User: How does this 72-residue minibinder sit on its target, the putative ribosomal N-acetyltransferase YdaF?

Target: MIGQVAVRRFPALTVSTPRTEVRQLVAADAEAVDEVFADRQTQRWLPLADSSGQIDGRAWCTELARQRRDSGEGDHWAVVRREDQRVVGCLWTRRTDWGARLTEVSYAIAPHARGYGLAAEAVDAVAIALILEHGFQRVELRVAPGNVASRRVAEKAGFSYEGLLRNAGFVHGARVDLELWSFVSADLR

Starting design: SKISPEELAKIIARQVNISGGKPNKRVFRYYKSRKKEIEESFDDLDEVLKKYDEETAKLIRKVLEEIKKYLK

Modelled complex:
Amino acid sequence: MIGQVAVRRFPALTVSTPRTEVRQLVAADAEAVDEVFADRQTQRWLPLADSSGQIDGRAWCTELARQRRDSGEGDHWAVVRREDQRVVGCLWTRRTDWGARLTEVSYAIAPHARGYGLAAEAVDAVAIALILEHGFQRVELRVAPGNVASRRVAEKAGFSYEGLLRNAGFVHGARVDLELWSFVSADLR
Amino acid sequence: SKISPEELAKIIARQVNISGGKPNKRVFRYYKSRKKEIEESFDDLDEVLKKYDEETAKLIRKVLEEIKKYLK
Repeated sequence: MIGQVAVRRFPALTVSTPRTEVRQLVAADAEAVDEVFADRQTQRWLPLADSSGQIDGRAWCTELARQRRDSGEGDHWAVVRREDQRVVGCLWTRRTDWGARLTEVSYAIAPHARGYGLAAEAVDAVAIALILEHGFQRVELRVAPGNVASRRVAEKAGFSYEGLLRNAGFVHGARVDLELWSFVSADLR
Repeated sequence: SKISPEELAKIIARQVNISGGKPNKRVFRYYKSRKKEIEESFDDLDEVLKKYDEETAKLIRKVLEEIKKYLK
């Protein structure tokens, strides 16, 4: 396995789209991140260890992001709505395999900003930047079958359905299947 | 978050390797999304391309001209 050395830092990323900016989180973003992760619909789909599994926005923006970057496991980003410069969501990577140049993206959008296509726009731009700027070959997105909104994001961001991962996720403390979606370098031909 | 001439050359080289040359619509959208970060590096690319083999450098220059047209 090439590229599994713990010293590889996850690369910095900044992208702009017509309606969003995706950038590094800063400590000042903590309140907005708290709002995103406190939302009941967001928590419904998060893989939580127990019923009290709340994400601390300050930690998410600071030490957790730094830890993930420094270990090469992933990073945490703000989704900023350009219209009003408000942080309206989070986008993050996890389960990075440096030998395969593969990572998984996840996202959450605040309730007041949902339904406008912002997640799909941001996810598409991030996937392309990971491939072109940092040599990733595969970006994954996993969708719980009941999460129709998330499936629409995968479709609109140009990801391809690959199949069903049996027992791959948690929803409300129960084991669920997850749809596997991918965006690969060849998709940019 | 500026993209250096060295980084821009690598990005274009990677894109050329994937597509065989010409950016598609989706790739042009990517370059537009990074316009502010890459514009300042356009004029310095020729110096960086001296490190590349002649055929690759030629393709990168061709794609750079396409990018410039699209971003106007």

Advisor: On the binder's first helix, I11, R14 and Q15 gather around target L132, while I18 rests against the target's C-terminal end. The connecting loop hydrogen-bonds to that end through N24. On the second helix, Y30 lies across target I128, A129, L132 and E133, R26 and R29 form salt bridges with target D124, and R34 pairs with target E133.

All structures and binding effects here are computed and would need experimental confirmation. Each trial is compared with the parent, the best design so far.

User: Is the I11T+N24S+V27S+K72S variant worse at binding than the starting design?

Advisor: No, it is predicted to be better, and it becomes the parent. Binder S27 replaces valine's packing against target L188 with a hydrogen bond to its backbone, which may suit an exposed chain end. The smaller T11 keeps target L132 but drops E133, and S24 still bonds to target L188 but no longer to R189. Position 72 has no steady contact.

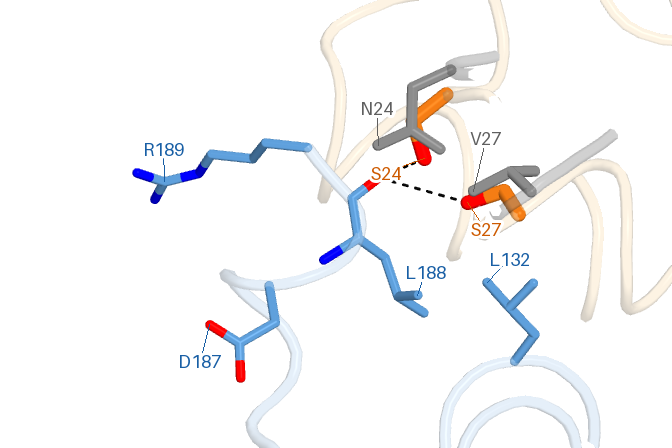
N24S and V27S near target L132, D187, L188 and R189, with old side chains gray, new ones orange and target residues blue. Here and below, any dashes link polar atoms that lie close in one sampled model; the text counts only contacts that most of the models share.

User: If we swap in S1Q+I3H+R14Y+I18Y, does the binder hold on any differently?

Advisor: Yes, its predicted hold is far weaker, with no reliable placement. In the parent, R14 hydrogen-bonds to the backbone of target L132 and E133, and I18 fits against target S185, L188 and R189. Rigid tyrosine rings may reproduce neither arrangement.

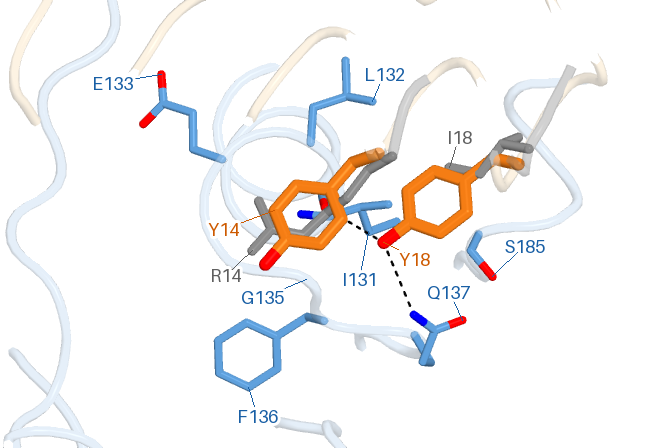
I18Y and R14Y with target L132, E133, G135 and S185.

User: Assess whether E7D+S27V+S33F+E39D damages binding.

Advisor: It does; predicted binding suffers. Restoring V27 trades the hydrogen bond to target L188 for packing. F33 leans on target T17 and P18 instead of bonding to the S16 backbone, and binder R34 loses target T14 and V15, suggesting that the ring displaces this edge. Neither new aspartate makes steady contact.

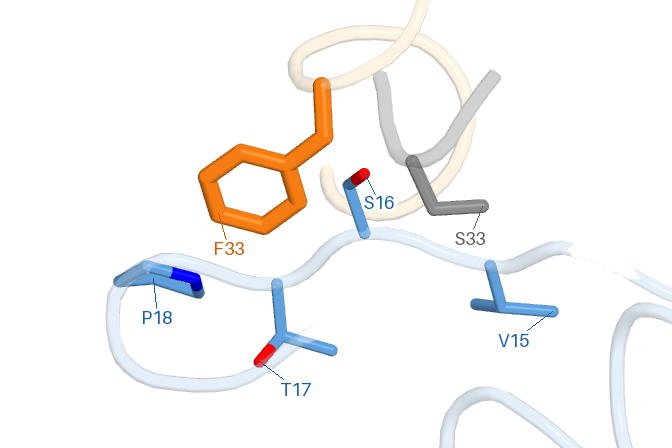
S33F beside target V15, S16, T17 and P18.

User: Determine whether binding rises after S19N+K25E+V48A+K51E.

Advisor: Yes, it is predicted to rise, and this becomes the parent. Where binder S19 only grazes target R189, the longer N19 hydrogen-bonds to the backbone of target L188. Binder R26 also gains packing there, while Y31 loses target L132. The new bond is a plausible cause, though the other substitutions could contribute without direct contact.

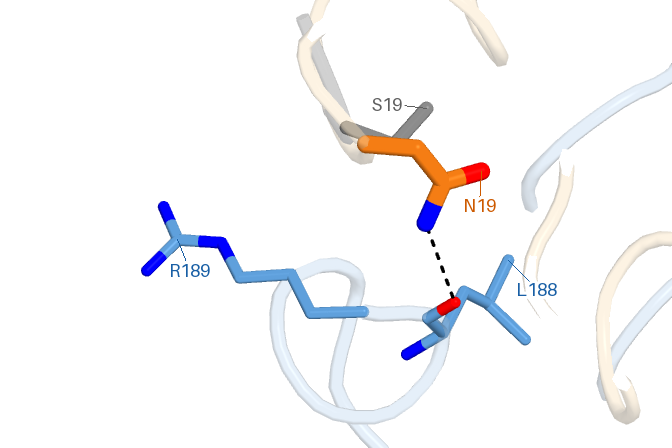
S19N beside target L188 and R189.

User: Should I expect I18Q+N19Y+R26T+S33N to boost binding?

Advisor: No, expect a steep decline. No dependable pose emerges. The parent's I18, N19 and R26 all engage target L188, so changing their polarity and reach together probably undoes the grip on the target's end.

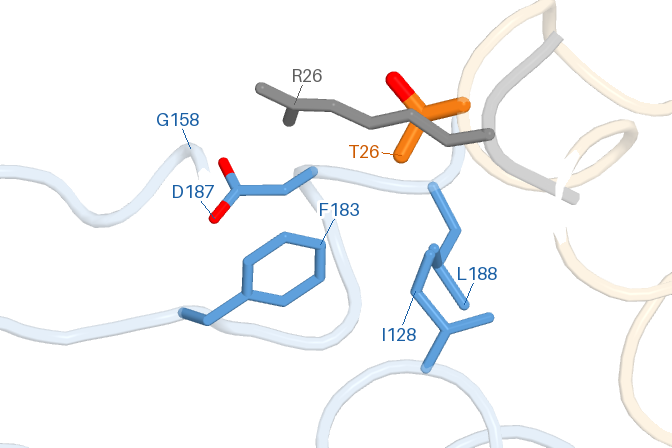
R26T with target I128, F183, D187 and L188.

User: Would I3Y+T11W+S24Y+R26M likely compromise the binder's hold?

Advisor: Yes, severely, according to the prediction, which leaves the pose uncertain. Methionine cannot supply the side-chain hydrogen bond from R26 to the backbone of target D187. Large rings replacing T11 and S24 may also crowd target L132 and L188.

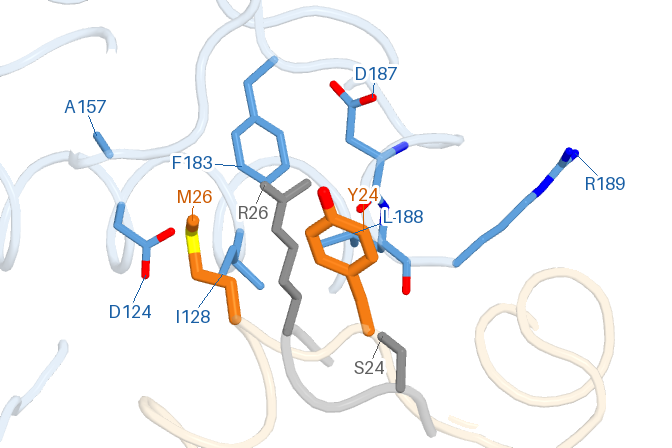
R26M and S24Y laid onto the parent's pose, near target F183, D187, L188 and R189.

User: Is Q15H+R26I+S33N+R34Q worse at binding than the parent?

Advisor: Yes, it is predicted to be much worse, and it cannot be placed with confidence. Neutral glutamine cannot keep the salt bridge from R34 to target E133, and isoleucine lacks the polar tip that R26 offers target D187. Either loss could matter.

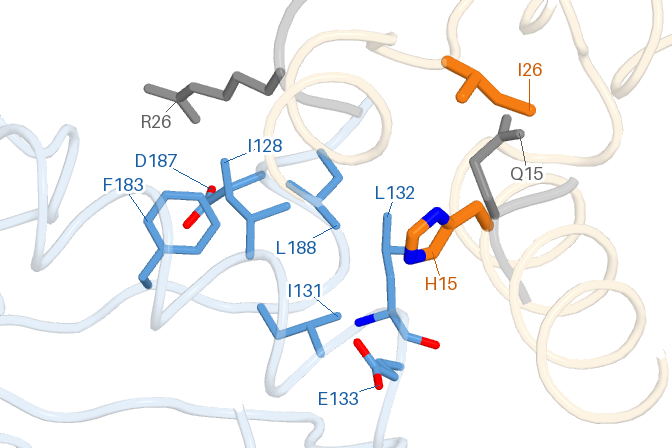
R26I and Q15H overlaid on the parent's pose, with target L132, F183, D187 and L188.

User: With R14M+R26P+K32R+R34K swapped in, does the hold change?

Advisor: Yes, the modelled hold loosens greatly. M14 and P26 touch target L132 and L188 respectively, but the arginines' hydrogen bonds to the target backbone are gone. Proline may also disturb the second helix. K34 preserves the salt bridge to target E133 while losing target V15, and R32 makes no lasting contact.

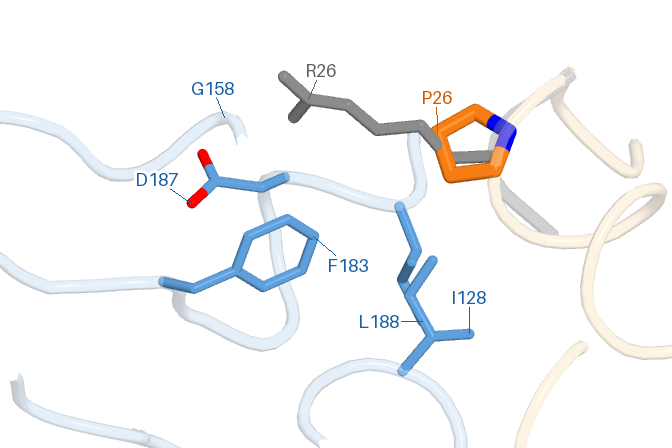
R26P near target I128, F183, D187 and L188.

User: Assess whether I3N+R14M+R26F+Y30M harms binding.

Advisor: It does; computed binding suffers badly, and no trustworthy pose remains. In the parent, R14 and R26 donate hydrogen bonds to the target backbone, and Y30 bonds to target E133 while covering the hydrophobic patch beside it. Their replacements offer bulk without those polar groups, which may explain the loss.

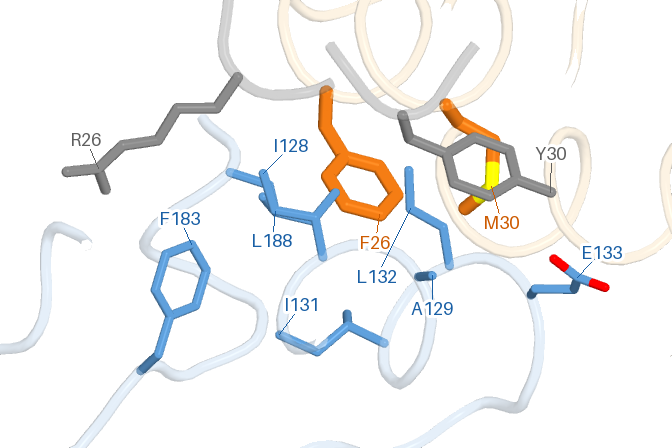
R26F and Y30M placed on the parent's pose, with target I128, L132, E133 and F183.

User: Determine whether binding rises after T11V+R26V+S27D+R29H.

Advisor: No, it is predicted to fall sharply, with the placement unresolved. Valine lacks the reach of R26 toward target F183 and D187, and mostly neutral histidine is a poor stand-in for R29 opposite target D124. D27 might also be repelled by the target's nearby acidic groups.

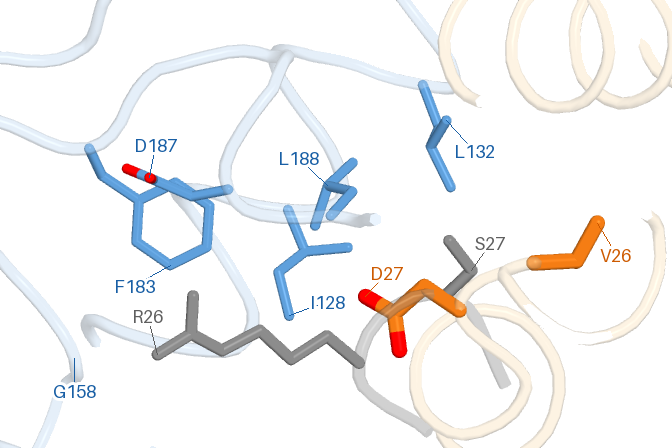
R26V and S27D laid onto the parent's pose, near target L132, F183, D187 and L188.

User: Should I expect a boost from S1Q+N19T+R26L+S27W?

Advisor: No, expect a large drop. There is no credible pose to inspect, but the parent's N19 and R26 bond to the backbone of target L188 and D187. Threonine may fall short, leucine has no side-chain donor, and tryptophan may not fit where S27 just brushes target L132 and L188.

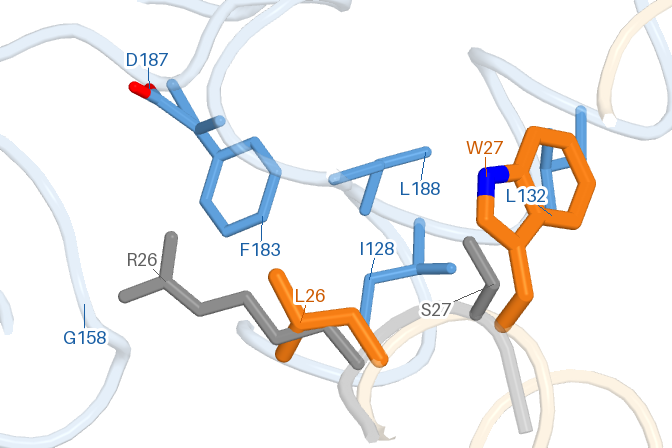
R26L and S27W overlaid on the parent's pose, with target I128, L132, F183 and L188.

User: Would S1M+T11A+P23A+D44E likely compromise the hold?

Advisor: Yes, a much weaker hold is predicted. M1 touches target A12 in place of the backbone bond from S1 to target T14, while A11 keeps target L132 and adds E133. These contacts hardly explain so large a loss. Neither P23 nor D44 steadily touches the target, though the proline may help shape the binder's loop.

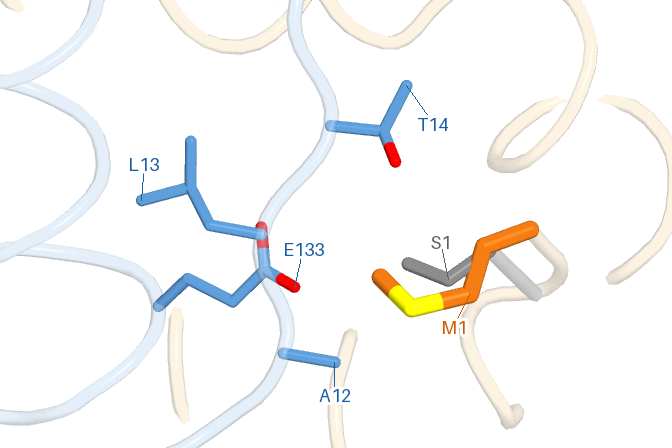
S1M near target A12, L13, T14 and E133.

User: Is R14A+Q15A+S24Q+R29K a worse binder than the parent?

Advisor: Yes, far worse by prediction, and without a settled pose. Alanines remove the groups through which R14 bonds to the backbone of target L132 and E133 and Q15 rests on L132. That probably weakens the first helix's attachment, although the other substitutions also alter interface residues.

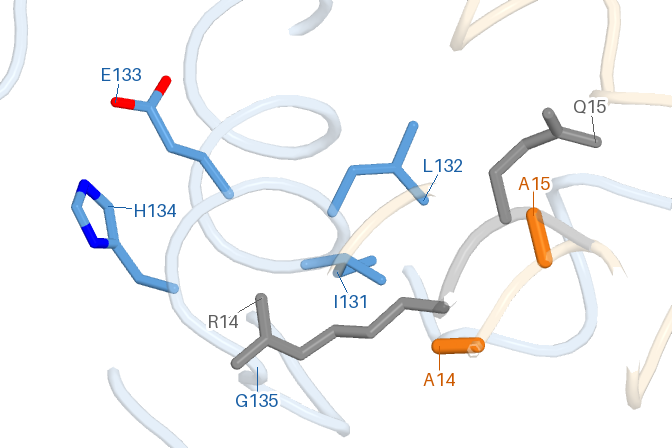
R14A and Q15A placed on the parent's pose, beside target L132, E133 and G135.

User: If we swap in I18S+S24A+K32R+R34K, does it hold on differently?

Advisor: Yes, it is expected to lose much of its hold. Small, polar S18 gives up isoleucine's contacts with target S185, L188 and R189, and binder N19 loses its bond to L188. A24 still bonds there through its backbone, and K34 retains target T14 and E133 but not V15. Lost packing at position 18 is a likely contributor.

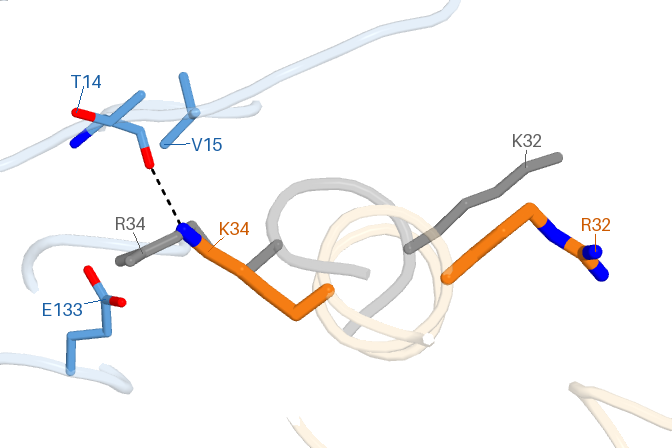
R34K and K32R with target T14, V15 and E133.

User: Assess whether I3L+T11P+R26K+S41N damages binding.

Advisor: It does; predicted binding suffers heavily. K26 keeps target F183 and D187 but loses L188, as does binder N19. P11 still touches target L132, yet binder Q15 no longer does. Proline lacks the backbone NH that a helix uses, so distortion of the first helix is plausible.

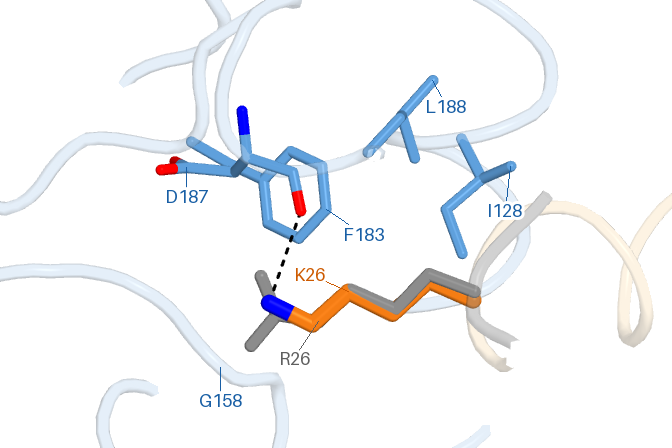
R26K with target I128, F183, D187 and L188.

User: Determine whether binding rises with S1M+S4T+T11V+R26K.

Advisor: No, computed binding falls steeply. Here K26 lies against target I128, F183 and L188 without bonding to D187, suggesting that lysine reproduces only part of arginine's role. M1 loses target T14, and binder I3, Q15 and S33 lose packing, although V11 adds target E133.

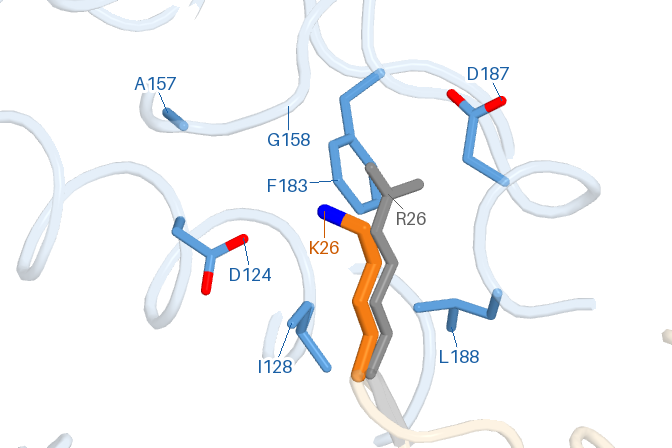
R26K with target D124, I128, F183, D187 and L188.

User: Should I expect S1G+T11V+E25K+K36E to boost binding?

Advisor: No, expect a major decline. G1 loses the bond to target T14. V11 adds target E133, but binder I3, Q15 and N19 lose their contacts with target E133, L132 and L188 respectively. The charge reversals make no steady contact, though they could act at a distance. No single cause stands out.

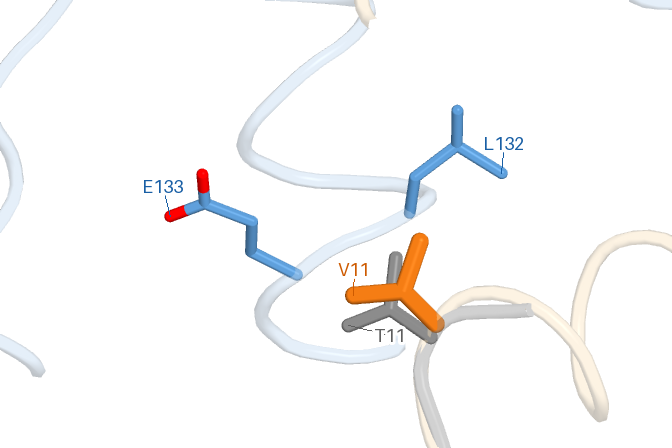
T11V beside target L132 and E133.

User: Which design is best overall?

Advisor: The design carrying I11T+N24S+V27S+K72S and S19N+K25E+V48A+K51E. It is predicted to bind far better than the start, with a confidently modelled interface.

Final design: SKISPEELAKTIARQVNINGGKPSERSFRYYKSRKKEIEESFDDLDEALKEYDEETAKLIRKVLEEIKKYLS

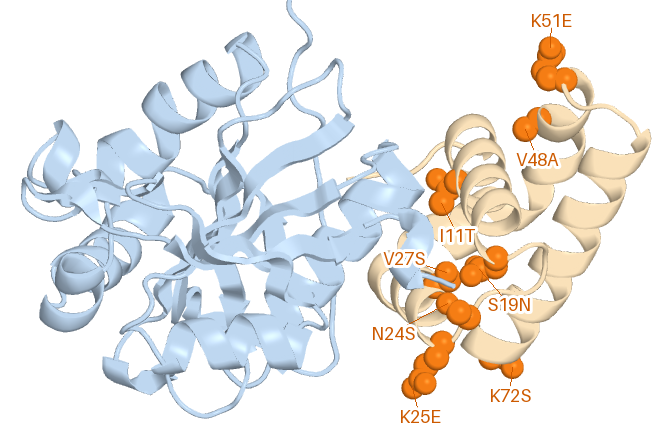
The whole final complex, with the target pale blue, the binder pale orange and side chains that differ from the start as orange spheres.

User: What does this target want from a binder?

Advisor: The predictions favor hydrogen bonds to the target's backbone, arranged around compact hydrophobic packing. Because substitutions come in groups, each position's preference is an inference.

At the target's C-terminal end, they favor hydrophobic I18, small polar side chains at binder positions 19, 24 and 27, and R26, which both rests on target F183 and L188 and bonds to D187. Every variant replacing R26 fares far worse, even with lysine.

Around target L132 and E133, they favor binder T11 and Q15 for packing, R14 for backbone bonds, and Y30 for its ring and hydroxyl. Positively charged R29 and R34 meet target D124 and E133, while binder S1 and S33 bond through their backbones to target T14 and S16.

They disfavor bulky aromatics in place of the small interface residues, removal of the interface arginines, a polar residue at position 18 and proline in the helices. Changes to binder S1 also deserve caution, since each accompanies a large predicted loss.